# Mutating an antibody Fv against a helix-turn-helix protein

The target was a DNA-binding helix-turn-helix protein from Atopobiaceae.

Target sequence: MLFRDVLRTEMKKKGVTVIEMAEQLDTTRSYVYQLLNGDIKEPTISRALLICKALDISIDELARNISN

Starting Fv, numbered sequentially along each chain: VH: QVQLVESGGGVVRPGRSLRLSCAASGFTISKYVTNWVRQAPGKGLEWVAYIGIPSNIIYYRDSVKGRFTISRDDSKNTLYLQMNSLRTEDTAVYYCARNELKYNDYYPEVLGMDVWGLGTTVTVSS VL: DIVMTQSPLSLSVTPGEPASISCRSSQSLVLSDGSNWLDWYLQKPGHSPQLLIYLASTRASGVPDRFSGSGSGTEYTLKISRVEAEDVGVYYCMQGINIPFTFGQGTKLEIK

Folding the sequences together gives this model.
């Protein structure tokens, strides 16, 4: 799956909103929309770890879903 | 009927504690973002605290951080605000409020606060 | 924090006449998709606040069409095409783009 597909699935499943994700990443809502829309393909490693923390998933789980 | 009803307000001296409750009916509180918003006598509205759908997603205004704790008991469909080390400037009517959510195909968005409680009055005075 | 500034702070309106309330933000409330993250609330005397408008221009459920919102960027306006007695109260704008959410200082609407 693409990173945006994993991000969309987990945010919807967990009920994590765009404003909450932006706060967790210490970034703008625009950046979060760019990840969700695929304008940015993948985040930096540091931001990926913050995304995992916000979604309560492991980095291993994220990486496994993307490679499939 | 969607409804929020606050309780637990009162008159207390500075340094004391109060716990506010906000009972939800007509909807499942754990499926929504909820807030506490306060209004000092004769003043405007001031956002206080936020709790997300995952209950570990919590934000506070700076002036209450470390003193107030927002929480939610899903089995009782109730939102709480534990207020410790109360100050005279915390004197206000406290409202709980639910945000409207918009689900597009992919993710939820937090919209305006579409349901408000009736308010409960907290007075902190000597 | 985003500072929200309303004007006027109070106004008196003859029933049936229009009213206009302005709200200015210290930062842009516009996202790249063009959405404007500005809400309007009305607090009638003795009542809790109620949502009127969200996303700058979308009326909340049950809000009469005499209420309209407009604006973009840092400048927003609430208009009431014909003021009625039930419209008395204090109007607040609020930005919903960033935490902490912040309100304007309020505009008190009275009937002459």
């Amino acid at each position: 799956m693409l990173f945006r597909d994993v991000l969309r699935t987990e945010m919807k499943k967990k009920g994590v909103t765009v404003i909450e994700m932006a706060e967790q990443l210490d970034t703008t809502r625009s950046y979060v929309y760019q990840l969700l829309n695929g304008d940015i393909k993948e985040p930096t490693i540091s931001r990926a770890l913050l995304i995992c923390k916000a979604l309560d998933i492991s980095i291993d789980e994220l990486a496994r879903n993307i490679s499939n | 009927q969607v409804q929020l009803v606050e309780s637990g307000g009162g008159v207390v001296r500075p340094g004391r504690s109060l716990r506010l409750s906000c009972a939800a009916s007509g909807f499942t509180i754990s499926k929504y973002v909820t807030n506490w918003v306060r209004q000092a006598p004769g003043k405007g509205l001031e956002w206080v605290a936020y709790i997300g759908i995952p209950s570990n997603i919590i934000y506070y205004r700076d002036s209450v951080k470390g003193r107030f704790t927002i929480s939610r008991d899903d089995s009782k469909n109730t939102l709480y605000l534990q207020m410790n080390s109360l100050r005279t400037e915390d004197t206000a009517v406290y409202y709980c409020a639910r945000n409207e959510l918009k689900y597009n195909d992919y993710y939820p968005e937090v919209l305006g606060m579409d349901v408000w409680g009736l308010g409960t009055t907290v007075t902190v005075s000597s | 924090d985003i500072v929200m500034t309303q004007s006027p702070l109070s106004l008196s309106v003859t029933p049936g006449e229009p009213a206009s309330i302005s709200c200015r933000s210290s930062q842009s409330l516009v996202l790249s998709d063009g959405s404007n993250w500005l809400d309007w609330y009305l607090q009638k005397p003795g009542h809790s606040p109620q949502l009127l408008i969200y996303l700058a221009s979308t009326r909340a459920s049950g809000v009469p069409d005499r209420f309209s919102g407009s604006g973009s960027g840092t400048e927003y306006t609430l208009k009431i095409s014909r003021v009625e007695a039930e419209d008395v109260g204090v109007y607040y704008c609020m930005q919903g783009i960033n935490i902490p959410f912040t309100f304007g200082q309020g505009t008190k609407l009275e009937i002459k």

All structures and binding outcomes here were predicted by computation, and none was measured.

## 1. VH Tyr106→Glu, Tyr107→Asn and Glu109→Leu

Predicted binding deteriorated sharply relative to the starting Fv, which remained the working design. VH Tyr106 had rested on target Arg8, and VH Tyr107 on target Met11, Val18, Tyr33 and Leu36. VH Glu109 had formed a salt bridge with target Arg29 and a hydrogen bond to target Tyr33, neither possible for a leucine side chain. The mutant could not be placed reliably.

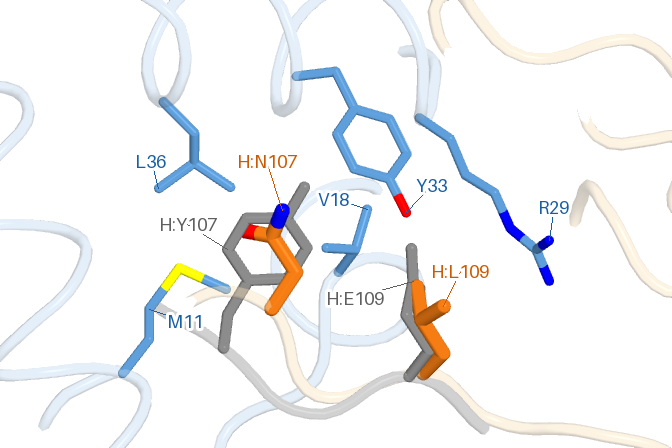
VH Tyr107→Asn and Glu109→Leu near target Val18, Arg29 and Tyr33, with old side chains gray, new ones orange and target residues blue. Here and below, any dashes link polar atoms that lie close in one sampled model; a bond that most other predictions lack is treated as absent in the text.

## 2. VH Tyr59→His

With this mutation in place, the binder was predicted to fall far below the working design. The tyrosine had lain against target Glu23. The smaller, more polar histidine may have covered that surface poorly, though no dependable complex was available to show it.

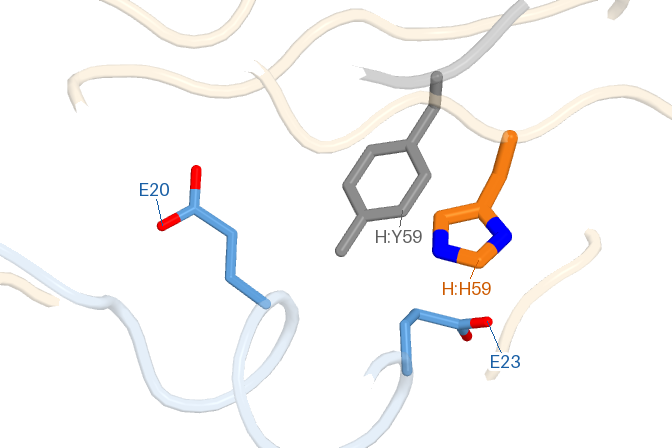
VH Tyr59→His beside target Glu20 and Glu23.

## 3. VH Tyr59→Arg and Glu109→Tyr, VL Ile97→Trp

Much weaker binding was computed for this combination, with an uncertain binding geometry. Arginine might seem suited to target Glu23, but the mutant also removed the charge pairing VH Glu109 with target Arg29. It enlarged VL residue 97 too, whose backbone had bonded to that same arginine.

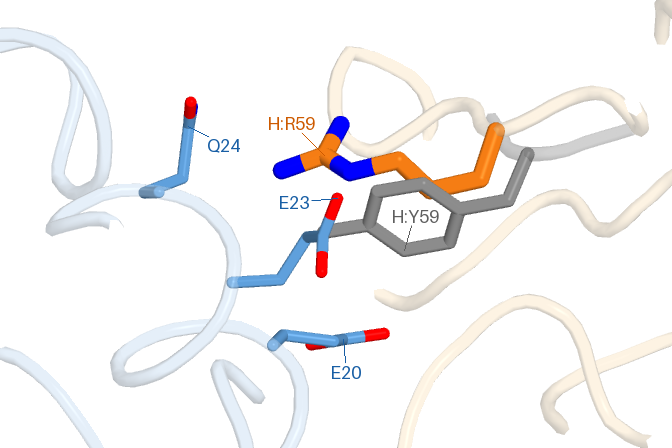
VH Tyr59→Arg near target Glu20, Glu23 and Gln24.

## 4. VL Asn98→Phe

Built from the working design, this mutant was predicted to be the weaker binder. Both asparagine and phenylalanine only grazed target Ile19, so the contacts did not explain the decline.

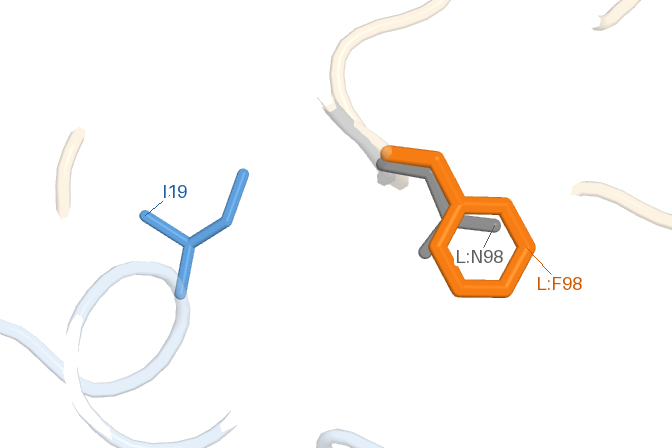
VL Asn98→Phe beside target Ile19.

## 5. VH Val33→Lys and Pro108→Val, VL Gly96→Gln

Modelled binding deteriorated greatly after these mutations. VH Val33 had skimmed target Glu20, VH Pro108 had covered target Gly15, Val16 and Thr17, and the VL Gly96 backbone had bonded to target Arg29. No trustworthy structure emerged, and the three effects could not be separated.

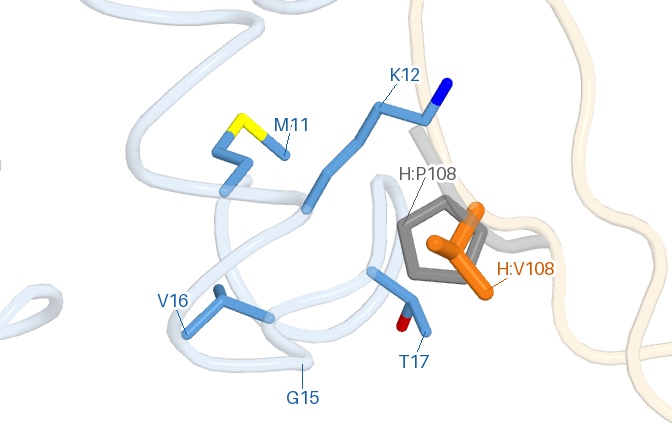
VH Pro108→Val near target Gly15, Val16 and Thr17.

## 6. VH Tyr107→Arg, VL Leu31→Tyr and Ile99→Met

This mutant was expected to underperform the working design by far, and its placement was unresolved. Arginine put a charge where VH Tyr107 had met a largely hydrophobic patch, a plausible cost. VL Leu31 had contacted target Arg29 and Tyr33, and VL Ile99 target Ile19 and Glu23, so either could also have mattered.

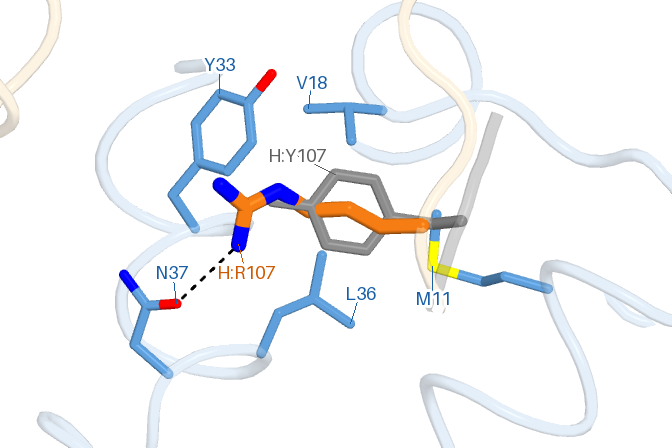
VH Tyr107→Arg among target Met11, Val18, Tyr33 and Leu36.

## 7. VH Tyr107→Arg and Val110→Gly, VL Ile97→Tyr

The calculation gave much weaker binding and no reliable complex. Besides charging VH position 107 again, this mutant deleted the side chain with which VH Val110 had touched target Thr17 and Ile19. Lost hydrophobic packing probably contributed.

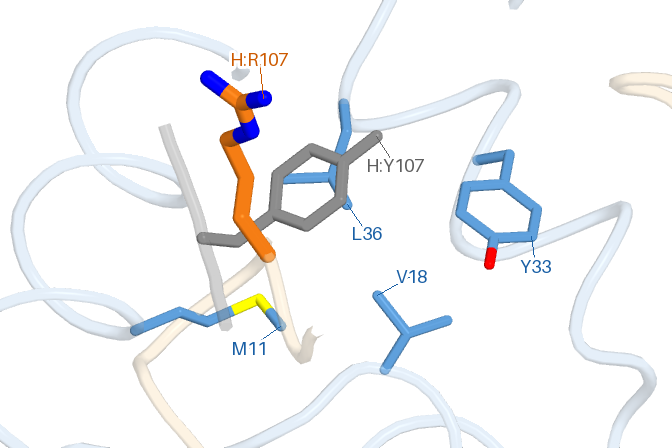
VH Tyr107→Arg, laid onto the working design's pose, near target Met11, Val18, Tyr33 and Leu36.

## 8. VH Ile53→Glu and Pro54→Asp, VL Asn98→Phe

This mutant was modelled as by far the weaker binder, without a settled orientation. VH Ile53 had leaned on target Gly15, with VH Pro54 brushing the same loop. Two carboxylates may have been costly to shield from water there, and the VL mutation had already been unfavorable alone.

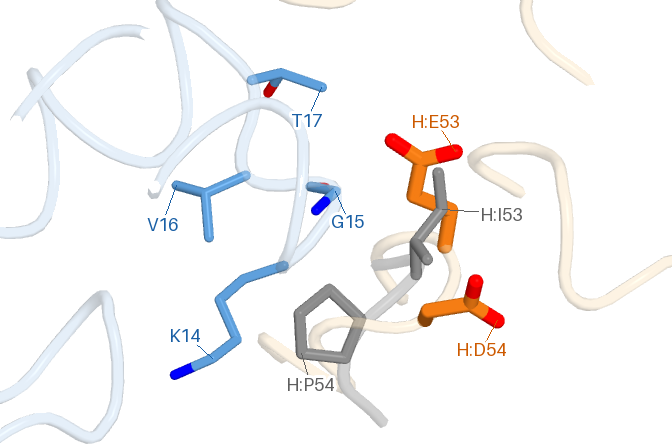
VH Ile53→Glu and Pro54→Asp beside target Lys14, Gly15, Val16 and Thr17.

## 9. VH Pro108→Ile

Predicted binding improved greatly, and this mutant became the working design. Isoleucine kept proline's contacts with target Gly15 and Thr17, gave up Val16, and added a main-chain hydrogen bond with the backbone of target Val18. Proline lacks an amide hydrogen, so replacing it plausibly allowed this pairing. Elsewhere, the VH Asn104 backbone gained a bond to target Lys12, while VH Tyr107 lost target Met11.

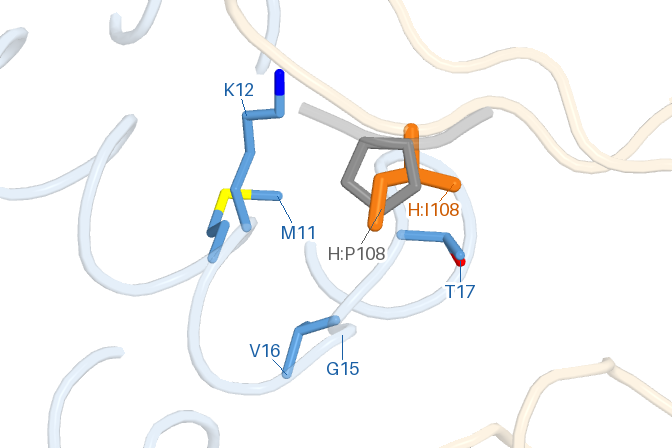
VH Pro108→Ile near target Lys12, Gly15, Val16 and Thr17.

## 10. VH Asn104→Asp and Tyr106→Asp, VL Trp37→Ala

With these mutations, the binder was predicted to trail the new working design badly. VH Asp106 gained a salt bridge with target Arg8, but VH residue 104 lost its bond to target Lys12, and VL Ala37 no longer reached target Arg29. VL Ser32 replaced VL Leu31 against target Tyr33. Removing the broad tryptophan ring from the arginine may have been part of the cost.

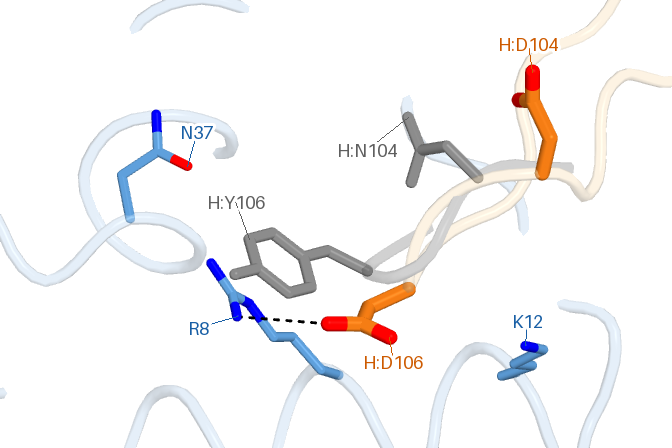
VH Tyr106→Asp and Asn104→Asp near target Arg8, Lys12 and Asn37.

## 11. VH Ile108→Met and Glu109→His, VL Ile97→Val

Far weaker binding was computed, and the new contacts could not be assigned. Histidine could not reproduce the salt bridge from VH Glu109 to target Arg29. That was a likely liability, although altered packing at VH position 108 or the VL mutation may have added to it.

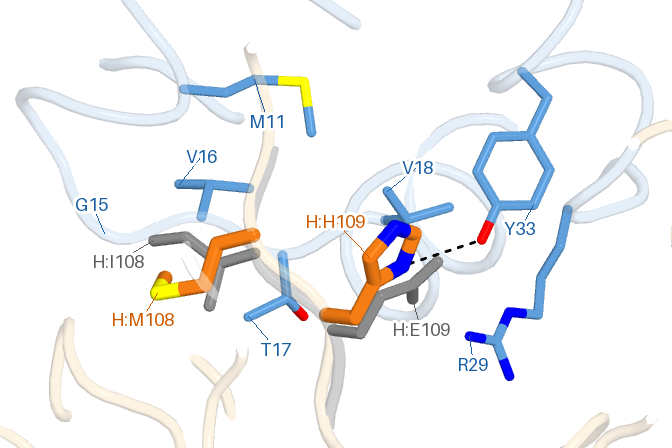
VH Ile108→Met and Glu109→His near target Thr17, Val18, Arg29 and Tyr33.

## 12. VH Tyr50→Gly, VL Gly96→Pro and Phe101→Met

Derived from the working design, this mutant was predicted to be much the weaker binder, with no well-defined complex. Glycine removed the VH Tyr50 side chain that had both touched and hydrogen-bonded target Glu20. Proline may have distorted the VL backbone holding target Arg29, while methionine replaced a ring that had met target Ile19.

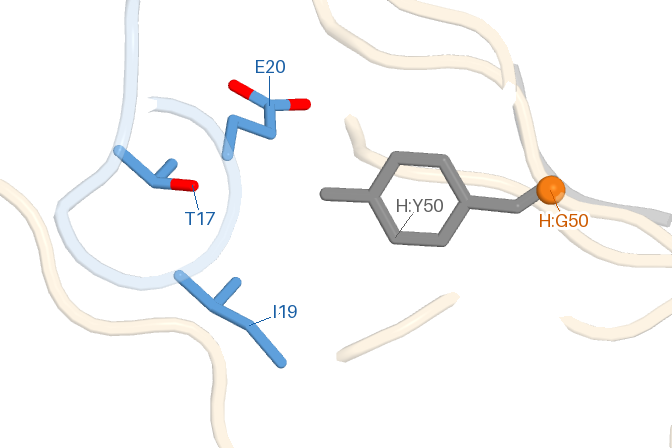
VH Tyr50→Gly near target Thr17, Ile19 and Glu20.

## 13. VH Ile57→Tyr

Predicted binding remained comparable, and the mutation was not kept. Tyrosine preserved contact with target Val16 and Glu20 and added a hydrogen bond to the backbone of target Ala54. VH Tyr59 meanwhile lost one to the backbone of target Glu20, perhaps cancelling the gain.

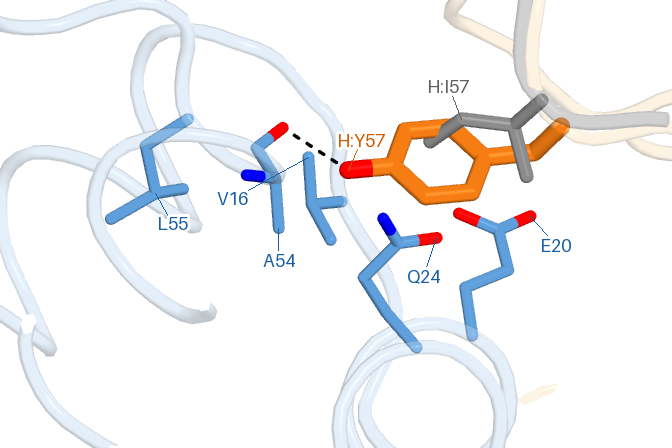
VH Ile57→Tyr near target Val16, Glu20 and Ala54.

## 14. VH Gly52→Ile

Carrying this mutation, the binder was expected to lag far behind the working design. The glycine had sat at the edge of contact with target Glu20. A branched side chain may have crowded that spot, but the modelled complex was too uncertain to confirm this.

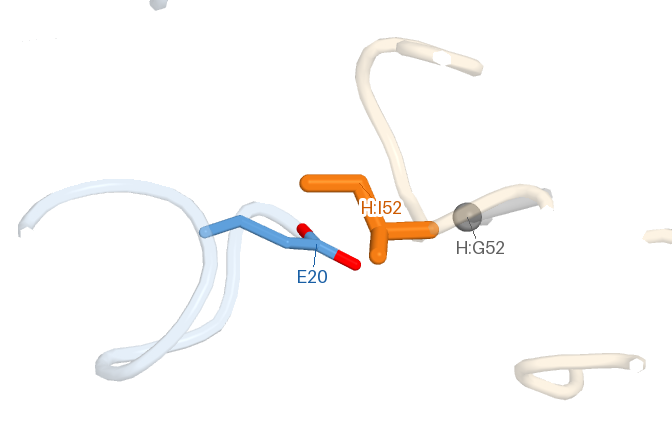
VH Gly52→Ile, laid onto the working design's pose, beside target Glu20.

## 15. VH Gly52→Asn, Ile57→Val and Tyr106→Leu

Computed binding was far weaker for this set. VH Asn52 hydrogen-bonded to target Glu20 and the target Gly15 backbone, and VH Ser55 and VL Ile99 also gained bonds. However, VH Ile53 and Pro54 lost their packing against target Gly15, and VH Val57 lost target Val16. VH Leu106 still met target Arg8. New hydrogen bonds must repay the cost of displacing water, and these may not have offset the lost packing.

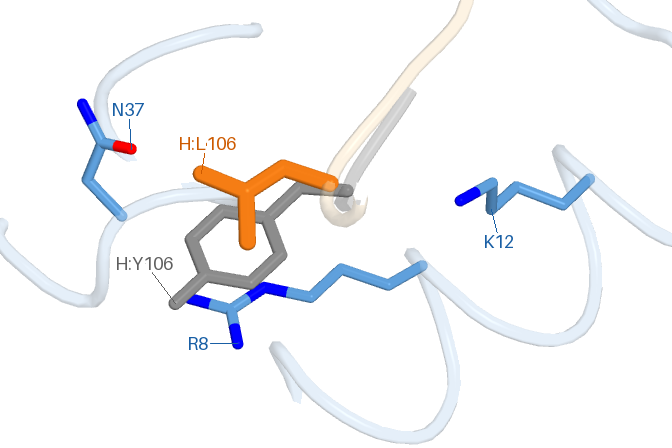
VH Tyr106→Leu near target Arg8, Lys12 and Asn37.

## 16. VH Tyr106→Asp

Made alone on the working design, this mutation gave a weaker predicted binder. Aspartate kept contact with target Arg8 and added a salt bridge, suggesting that an aromatic ring suited this arginine better than an opposite charge. The decline was smaller than in mutant 10, implicating the other mutations there as well.

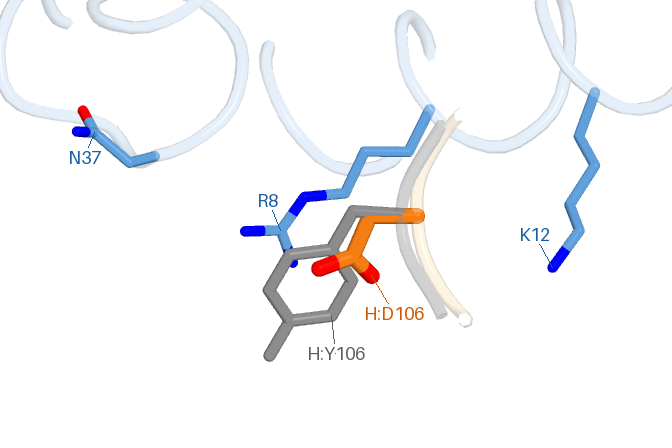
VH Tyr106→Asp near target Arg8, Lys12 and Asn37.

## 17. VH Pro54→Ala, VL Asp33→Asn and Asn98→Gln

Modelled binding improved, and all three mutations entered the working design. VH Ala54 only brushed target Lys14 and Gly15, where proline had pressed against the glycine. VL Asn33 came lightly within reach of target Tyr33, and VL Gln98 skimmed target Ile19 and Glu23. The VL Ile99 backbone gained a hydrogen bond to target Glu23, while VH Ile108 lost target Gly15. The benefit may have been indirect, and no single mutation could be credited.

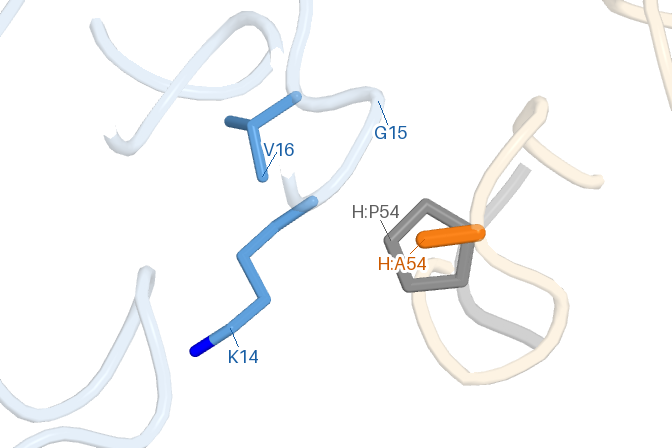
VH Pro54→Ala beside target Lys14, Gly15 and Val16.

## 18. VH Tyr59→Asp, VL Gly96→Ala and Phe101→Trp

With these mutations in place, the binder was predicted to underperform the working design severely. VH Asp59 put a negative charge close to target Glu23, probably causing repulsion. VL Ala96 kept the backbone bond to target Arg29, but VL residues 99 and 101 both lost target Ile19. VH Tyr50 also lost its bond to target Glu20, and VH Ile57 its contact with target Val16.

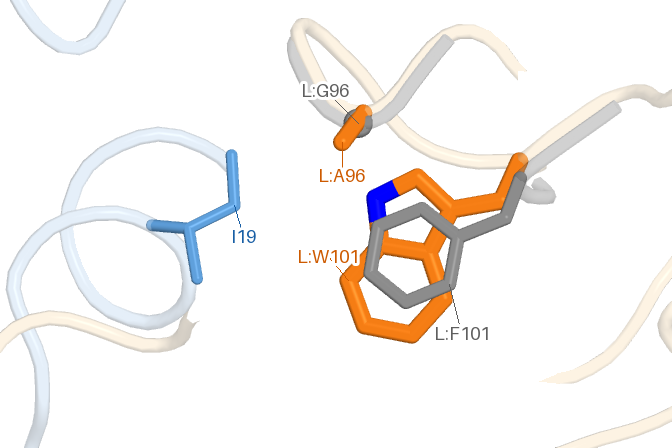
VL Gly96→Ala and Phe101→Trp beside target Ile19.

## What the predictions favored

The best design was mutant 17, predicted to bind far better than the starting Fv. It carried VH Pro54→Ala and Pro108→Ile with VL Asp33→Asn and Asn98→Gln.

Final sequence: VH: QVQLVESGGGVVRPGRSLRLSCAASGFTISKYVTNWVRQAPGKGLEWVAYIGIASNIIYYRDSVKGRFTISRDDSKNTLYLQMNSLRTEDTAVYYCARNELKYNDYYIEVLGMDVWGLGTTVTVSS VL: DIVMTQSPLSLSVTPGEPASISCRSSQSLVLSNGSNWLDWYLQKPGHSPQLLIYLASTRASGVPDRFSGSGSGTEYTLKISRVEAEDVGVYYCMQGIQIPFTFGQGTKLEIK

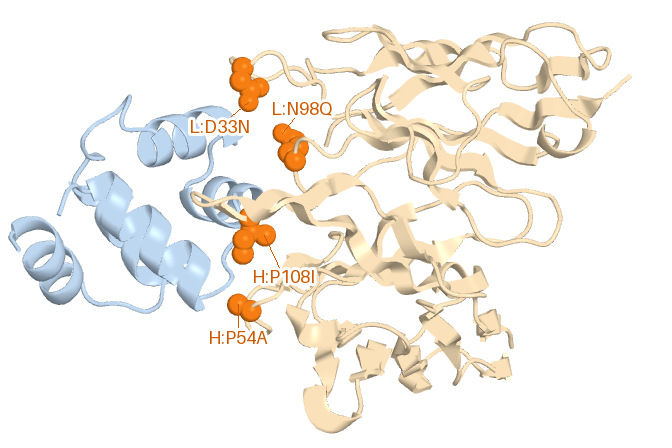
The final complex, with the target pale blue, the binder pale orange and side chains differing from the start as orange spheres.

In the third VH loop, the predictions favored isoleucine at position 108, lying against target Thr17 with its backbone bonded to target Val18. Around it they favored an aromatic VH Tyr106 on target Arg8, VH Tyr107 on the hydrophobic patch, an acidic VH Glu109 for target Arg29 and Tyr33, and a nonpolar VH Val110. Support for those last three came only from contacts and combined mutants.

Near target Glu20 and Glu23, they favored tyrosines at VH 50 and 59 and glycine at VH 52, while VH 57 accepted isoleucine or tyrosine. In VL, the favored arrangement held target Arg29 with Leu31, Trp37 and the backbones of Gly96 and Ile97, and covered target Ile19 with the hydrophobic Ile99 and Phe101.

The predictions argued against proline at VH 108, bulk at VH 52, phenylalanine at VL 98, and trading interface aromatics for small or charged residues, even when the trade added a salt bridge.